# Substitutions in a nanobody against a WGR domain

The surface covered by this nanobody comprised a helix and the neighboring strands of a WGR domain-containing protein from Epsilonproteobacteria. It was rich in arginine and lysine, with hydrophobic and aromatic side chains among the positive charges.

Target sequence: MQFHQRMQRATKENNIRYYEIEISKNLFGDYFIERTYGSIKYKSFTGKRVNYFSSKDEALLFFEKIVKLKEKRGYKIHLD

Starting nanobody: QVQLVESGGGLVQAGGSLRLSCAASGSISSLDVMGWYRQAPGKQRDFLAVIYSDDLTQYADSVKGRFTISRDNAKNTAYLQMNSLKVEDTAVYYCAAEDLGDEDEEYWGQGTQVTVSS

Predicted structure:
Amino acid sequence: MQFHQRMQRATKENNIRYYEIEISKNLFGDYFIERTYGSIKYKSFTGKRVNYFSSKDEALLFFEKIVKLKEKRGYKIHLD
Amino acid sequence: QVQLVESGGGLVQAGGSLRLSCAASGSISSLDVMGWYRQAPGKQRDFLAVIYSDDLTQYADSVKGRFTISRDNAKNTAYLQMNSLKVEDTAVYYCAAEDLGDEDEEYWGQGTQVTVSS
Repeated sequence: MQFHQRMQRATKENNIRYYEIEISKNLFGDYFIERTYGSIKYKSFTGKRVNYFSSKDEALLFFEKIVKLKEKRGYKIHLD
Repeated sequence: QVQLVESGGGLVQAGGSLRLSCAASGSISSLDVMGWYRQAPGKQRDFLAVIYSDDLTQYADSVKGRFTISRDNAKNTAYLQMNSLKVEDTAVYYCAAEDLGDEDEEYWGQGTQVTVSS
């Protein structure tokens, strides 16, 4: 299982949208997922979301479902 | 452009049941994730359950076995069946939905009060 995934989609306007999803753990042991997305034509992201989880397993399930749903929307996994 | 309206809240005695509904309307293209959350006074908003567009579900441990989430895609509606209610389930219950397009669009209802009396 991966704790970090980068994804990209080419748009009709010859632009690339990126989507990044990462599981992190804070100093108190909480798991959270950050989702950061935007377009390569801008200097910074266009949006960001954070979700909190009480367990690693719940965070991993959400992570995997989001990746699969973004793939259905035409995003492709971008390997680092 | 998407509105979520919760219904089905109210007063119920401990051990009782309620069924919450969340109807989505407006310019709906896709609701990839629908879910239920709650917030008691002075506490942060707690996750309860989500259902994905392929009908896979997740539950918080505190409600697993007592609460059941479902959805009717034809009606763009999610449901939360709440059984064996306890006084500590008293809270405002919120519906949320996500459209996972190029911008992860998140929609929230205004909430419905659930009060469980002993």

Residues were numbered sequentially along each chain, without an antibody numbering scheme. Every structure and every effect on binding came from computation rather than experiment.

Initially, the binder's CDR1 met target R73, its CDR2 lay against helix residues E58, L61 and K65, and its acidic CDR3 reached from the helix to the strands. Each mutant was built from, and compared with, the best design so far, called the incumbent.

## 1. Y59I

Given Y59I, the mutant was expected to roughly equal the incumbent in binding the target. In CDR2, tyrosine and isoleucine alike only grazed target E58, suggesting that the ring contributed little. Binder L100 lost a backbone hydrogen bond to target R73 at no evident cost. The starting design remained the incumbent.

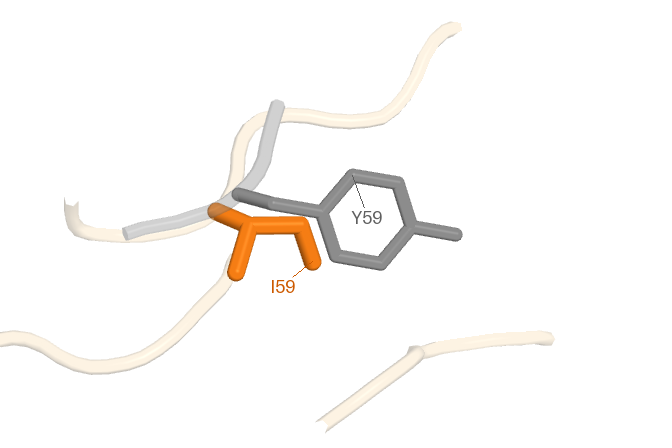
Y59I, with the old side chain gray and the new one orange; target residues, blue in the close-ups, are too distant to appear here. These views use one predicted model apiece and draw its polar contacts as dashes; the description keeps to bonds found in a majority of the models.

## 2. G101S

Under G101S, the interface was predicted to weaken. The backbone of this CDR3 glycine had hydrogen-bonded to target K70, but the mutant could not be placed reliably. Glycine can adopt backbone angles that are unfavorable for other residues, and the loop may have needed that freedom. G101 was kept.

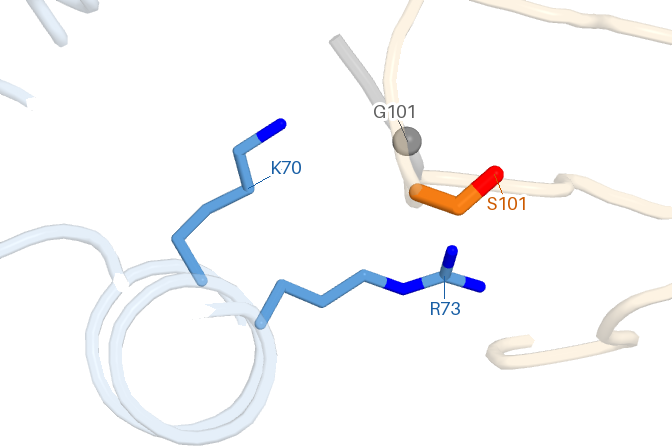
G101S laid onto the earlier design's pose, with target K70 and R73.

## 3. Q58I

Our model estimated that Q58I diminished binding. This CDR2 glutamine had hydrogen-bonded to both the backbone and side chain of target E58 while resting against L61. The mutant's position was uncertain, but an isoleucine side chain cannot form such bonds, which plausibly explained the loss. Q58 stayed.

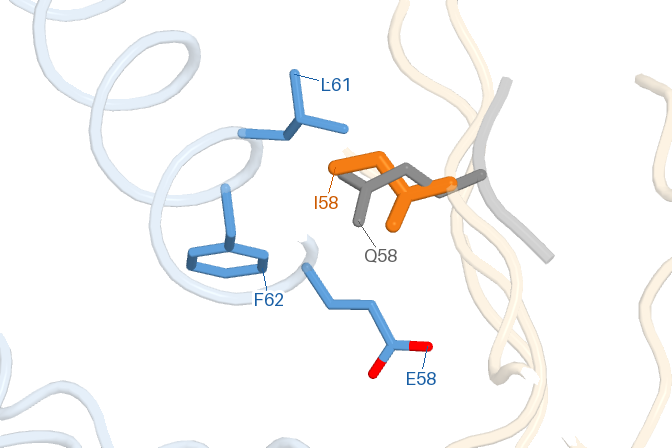
Q58I beside target E58, L61 and F62.

## 4. G101Y

Our model suggested that G101Y hindered recognition of the target. As with serine, no dependable binding geometry emerged to replace the one in which glycine bonded to target K70. That small and large side chains both fared worse pointed to a need for glycine itself, which was retained.

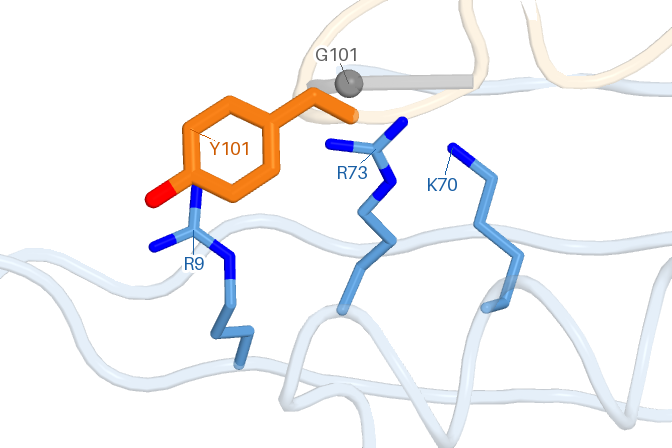
G101Y with target R9, K70 and R73.

## 5. E98V/D99Q/L100I/D104H

Given E98V/D99Q/L100I/D104H, the mutant was expected to fall far short of the incumbent in binding. In CDR3, E98 had formed a salt bridge with target R35, D99 with R73, and D104 with R35 and K70, while L100 lay against target I66 and L69. No trustworthy complex was obtained. Removing three acids opposite a basic surface was a likely cause, although no single substitution could be blamed. None was adopted.

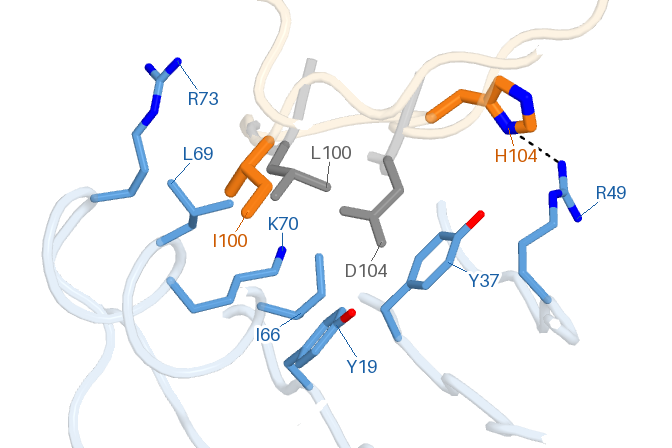
L100I and D104H amid target Y19, Y37, R49, I66, L69, K70 and R73.

## 6. E103Q

Under E103Q, the interface was predicted to strengthen. The CDR3 glutamate had paired with target R17, contacted Y37 and hydrogen-bonded to T46, whereas glutamine merely brushed R17. Binder D104 took over the salt bridge to R17 and binder Y52 gained contact with target L69, although L56 and L100 each lost some helix contacts.

These exchanges did not clearly explain the gain. Possibly, removing one of several consecutive acids eased repulsion within the loop. The mutant became the incumbent.

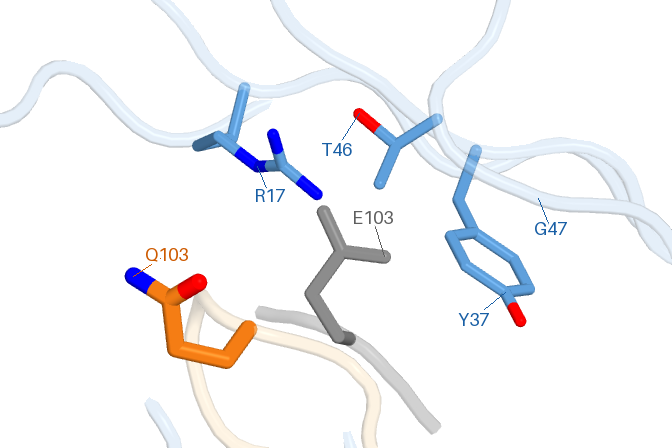
E103Q near target R17, Y37, T46 and G47.

## 7. D104N

Our model estimated that D104N boosted binding. In the incumbent, this CDR3 aspartate lay against target Y19 and Y37 and formed salt bridges with R17 and K70. Asparagine kept the aromatic packing and hydrogen-bonded to K70, and the backbone of binder G101 regained its bond to that lysine.

Burying a charge means stripping away tightly held water, so a neutral amide of similar shape may have suited the space beside the tyrosines better. N104 was carried forward.

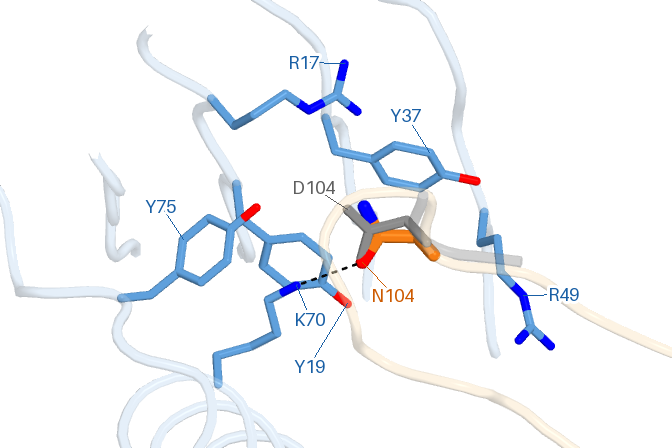
D104N among target R17, Y19, Y37, R49, K70 and Y75.

## 8. S30G/D32S/E98G/D102E

Our model suggested that S30G/D32S/E98G/D102E severely hindered recognition. In CDR1, S30 and D32 had both engaged target R73. In CDR3, E98 had paired with target R35, and D102 with R9. The mutant lacked a credible docked arrangement. Two acids had been removed and a third lengthened, but their effects could not be separated. The incumbent stood.

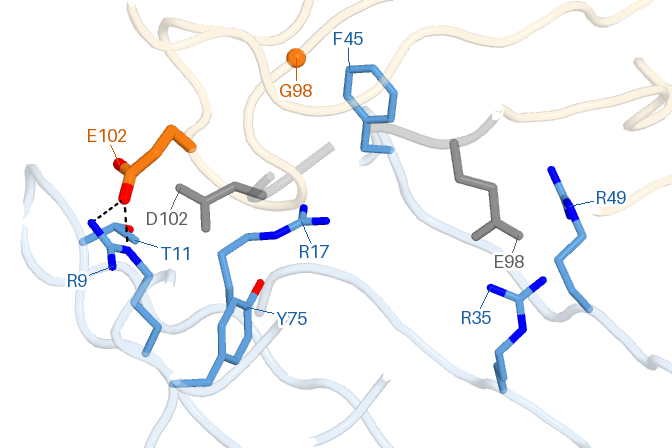
D102E and E98G with target R9, T11, R17, R35, F45, R49 and Y75.

## 9. E98R/D99L/L100Q/G101E

Given E98R/D99L/L100Q/G101E, binding was expected to fall well below that of the incumbent. This CDR3 stretch had held target R35 and R73 by salt bridges, L69 by packing, and K70 through its backbone. Where the mutant would sit was unclear. Charge reversal opposite R35 and loss of the glycine were among several plausible causes, and the set was discarded.

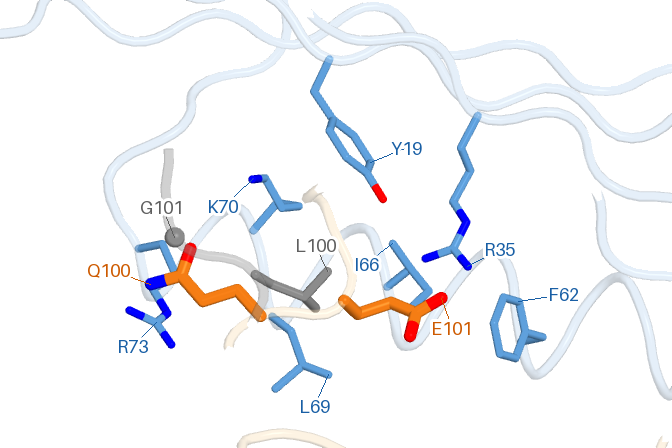
G101E and L100Q laid onto the earlier design's pose, with target Y19, R35, F62, I66, L69, K70 and R73.

## 10. D102V

Under D102V, the interface was predicted to become much weaker. The CDR3 aspartate had formed a salt bridge with target R9 and a hydrogen bond with Y75. Valine packed against R9, T11 and R17 and made backbone bonds to R17 and Y75, but offered no charge. Binder N104 also lost its bond to target K70. Packing apparently could not replace a carboxylate here, so D102 was kept.

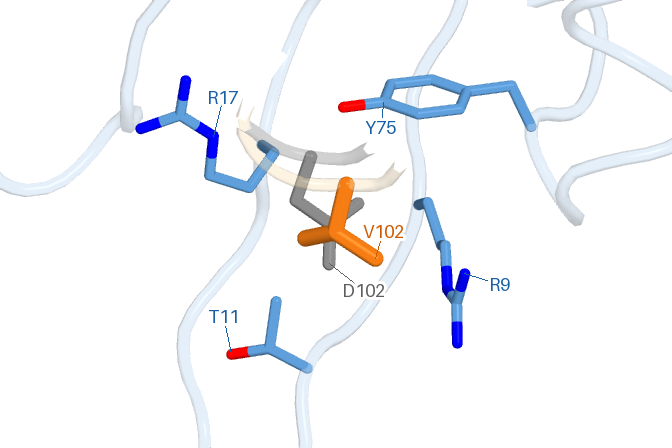
D102V against target R9, T11, R17 and Y75.

## 11. V33I

Our model estimated that V33I left binding essentially unchanged. Both side chains at this CDR1 position only skimmed target I66 and L69. Nearby gains and losses seemed to cancel: binder L56 recovered contact with target L61, for example, while binder S30 lost its bond to R73. The incumbent was not replaced.

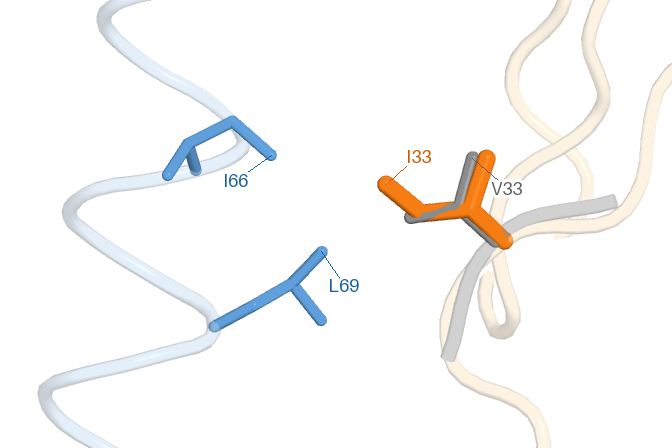
V33I near target I66 and L69.

## 12. V33I/Y52F/L56F/E106Y

Our model suggested that V33I/Y52F/L56F/E106Y enhanced recognition. In CDR2, Y52 had touched target K65 and L69, and F52 extended this contact to F62 and I66. L56 had made no consistent contact, whereas F56 lay against target L61 and K65. In CDR3, Y106 still packed against target R49 but gave up the glutamate's salt bridge. I33 remained peripheral.

Phenyl rings suit both hydrophobic residues and the hydrocarbon stem of lysine, so fuller coverage of the helix was a reasonable explanation. However, only V33I had been tested alone, with little effect, and the credit could not be assigned. All four substitutions entered the incumbent.

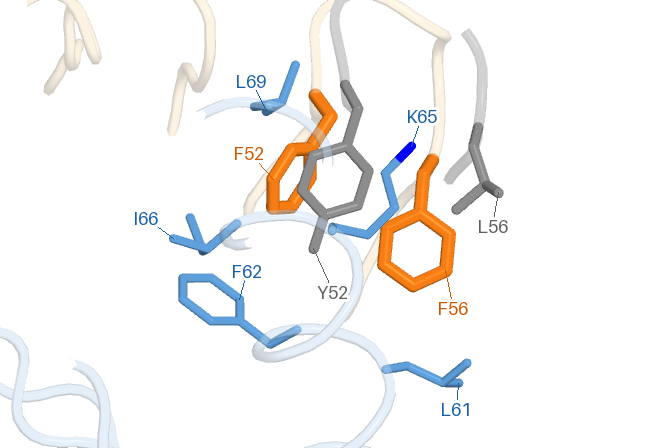
Y52F and L56F along target L61, F62, K65, I66 and L69.

## 13. N104D

Given N104D, the mutant was expected to bind less well than the incumbent. The restored aspartate still lay against target Y19 and Y37 and again formed salt bridges with R17 and K70. However, binder L100, G101 and D102 lost hydrogen bonds to target R73, K70 and Y75, respectively. In agreement with mutant 7, a charge here seemed to cost the loop more than it earned. N104 stayed.

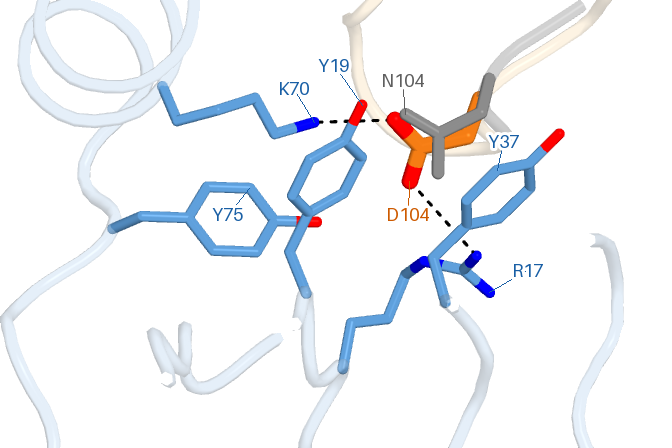
N104D with target R17, Y19, Y37, K70 and Y75.

## 14. G101L

Under G101L, the interface was predicted to weaken. Leucine preserved the backbone bond to target K70 and added packing against R73, but that arginine lost its salt bridge with binder D99 and its bond to the L100 backbone. Together with the serine and tyrosine results, this suggested that a side chain here disturbed the fit of CDR3. Glycine was retained.

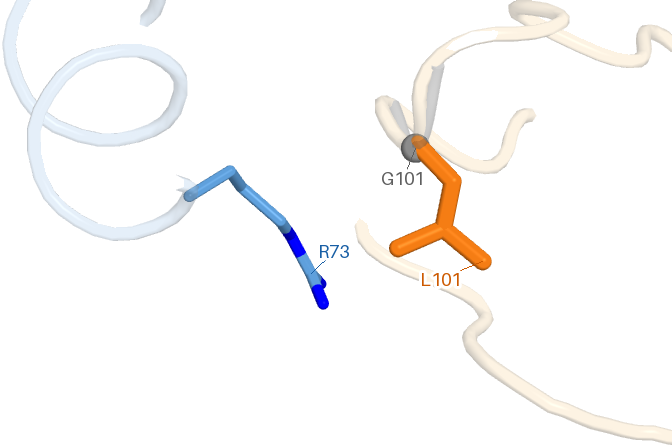
G101L beside target R73.

## 15. D32G

Our model estimated that D32G sharply diminished binding. The CDR1 aspartate had paired with target R73, which glycine scarcely reached. Binder D99 also lost its salt bridge to R73, and binder F52 its contact with target L69. D32 may therefore have held the arginine in place for other partners. The substitution was not kept.

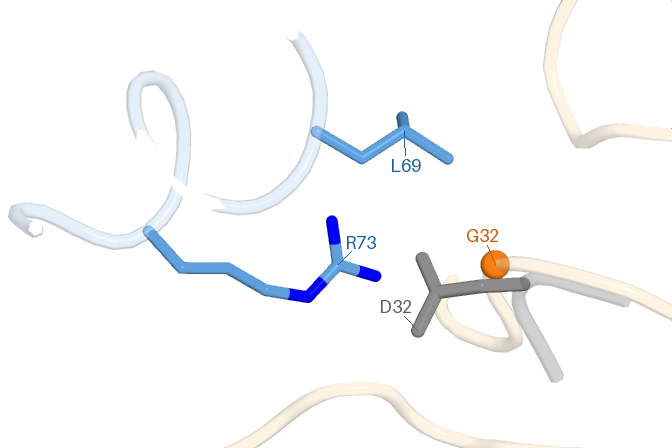
D32G with target L69 and R73.

## 16. Y106H

Our model suggested that Y106H had little effect on recognition. Like tyrosine, histidine packed against target R49, and it added a hydrogen bond to that residue without evident benefit. Either ring apparently served at this end of CDR3. The incumbent kept Y106.

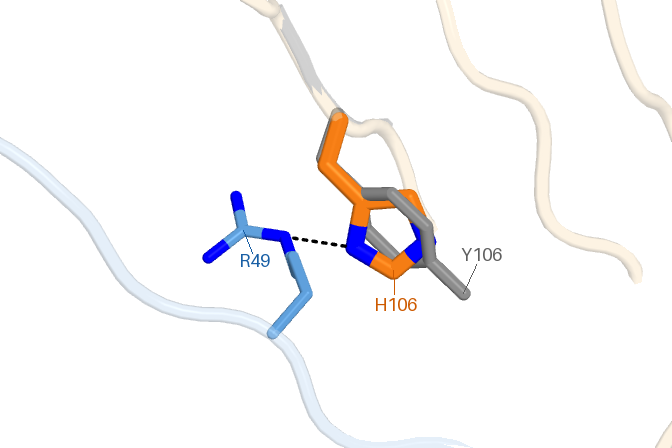
Y106H against target R49.

## 17. I33L/F52M/L100Y/Y106L

Given I33L/F52M/L100Y/Y106L, the mutant was expected to fall far behind the incumbent in binding. Packing remained extensive: binder L33 reached target I66, M52 touched the same helix residues as F52, and L106 contacted target Y37 as well as R49.

Binder Y100, however, lay against target L69, K70 and R73 without the leucine's I66 contact or its backbone bonds to K70 and R73. Binder D99 also lost its salt bridge to R73, and Q58 its bond to the target E58 backbone. The bulky tyrosine may have displaced CDR3, though its effect was not isolated. The set was rejected.

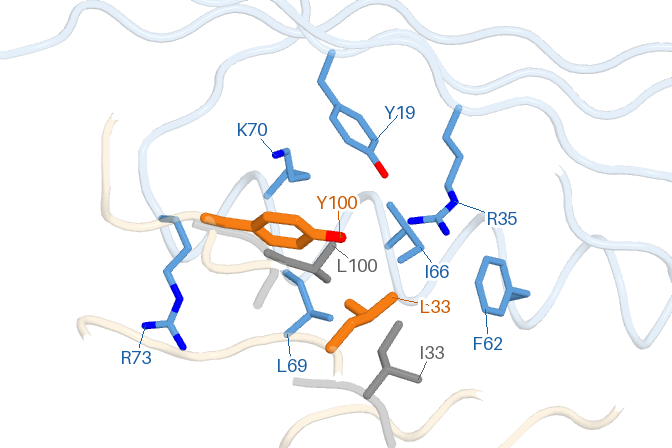
L100Y and I33L with target Y19, R35, F62, I66, L69, K70 and R73.

## What the predictions favored at this target

The best design was mutant 12, which carried V33I/Y52F/L56F/E103Q/D104N/E106Y relative to the start. Its interface was modelled with confidence, and it was predicted to bind far better than the starting nanobody.

Final nanobody: QVQLVESGGGLVQAGGSLRLSCAASGSISSLDIMGWYRQAPGKQRDFLAVIFSDDFTQYADSVKGRFTISRDNAKNTAYLQMNSLKVEDTAVYYCAAEDLGDQNEYYWGQGTQVTVSS

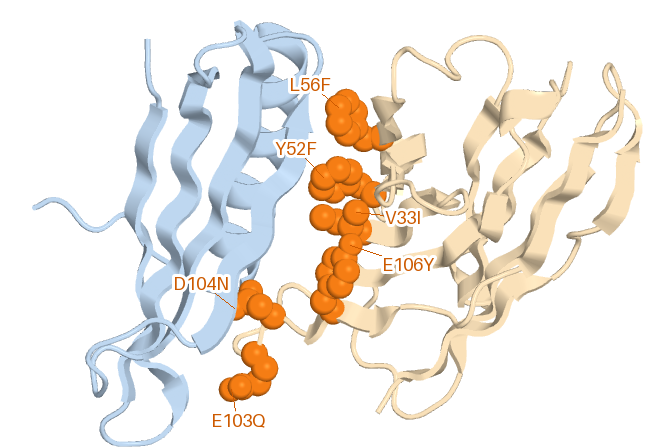
The final complex, with the target pale blue, the binder pale orange and side chains that differ from the start shown as orange spheres.

The predictions favored acids at particular positions, most clearly binder D32 opposite target R73 and binder D102 opposite target R9. Binder E98 and D99 paired with target R35 and R73, but were only ever changed in groups. At binder positions 103 and 104, neutral amides were preferred to acids, with N104 resting against target Y19 and Y37 and bonding to K70.

Along the helix, the favored design covered target L61, F62, K65, I66 and L69 with binder F52, F56 and L100, although their individual contributions were unresolved. Binder Q58 supplied a polar link to target E58, and G101 a backbone bond to K70. Binder positions 33, 59 and 106 tolerated the single substitutions tried.

The changes to avoid, according to these predictions, were adding a side chain at binder position 101, removing the acid at 32 or 102, replacing Q58 with a hydrophobic residue such as isoleucine, and assuming that a basic surface rewards every extra salt bridge.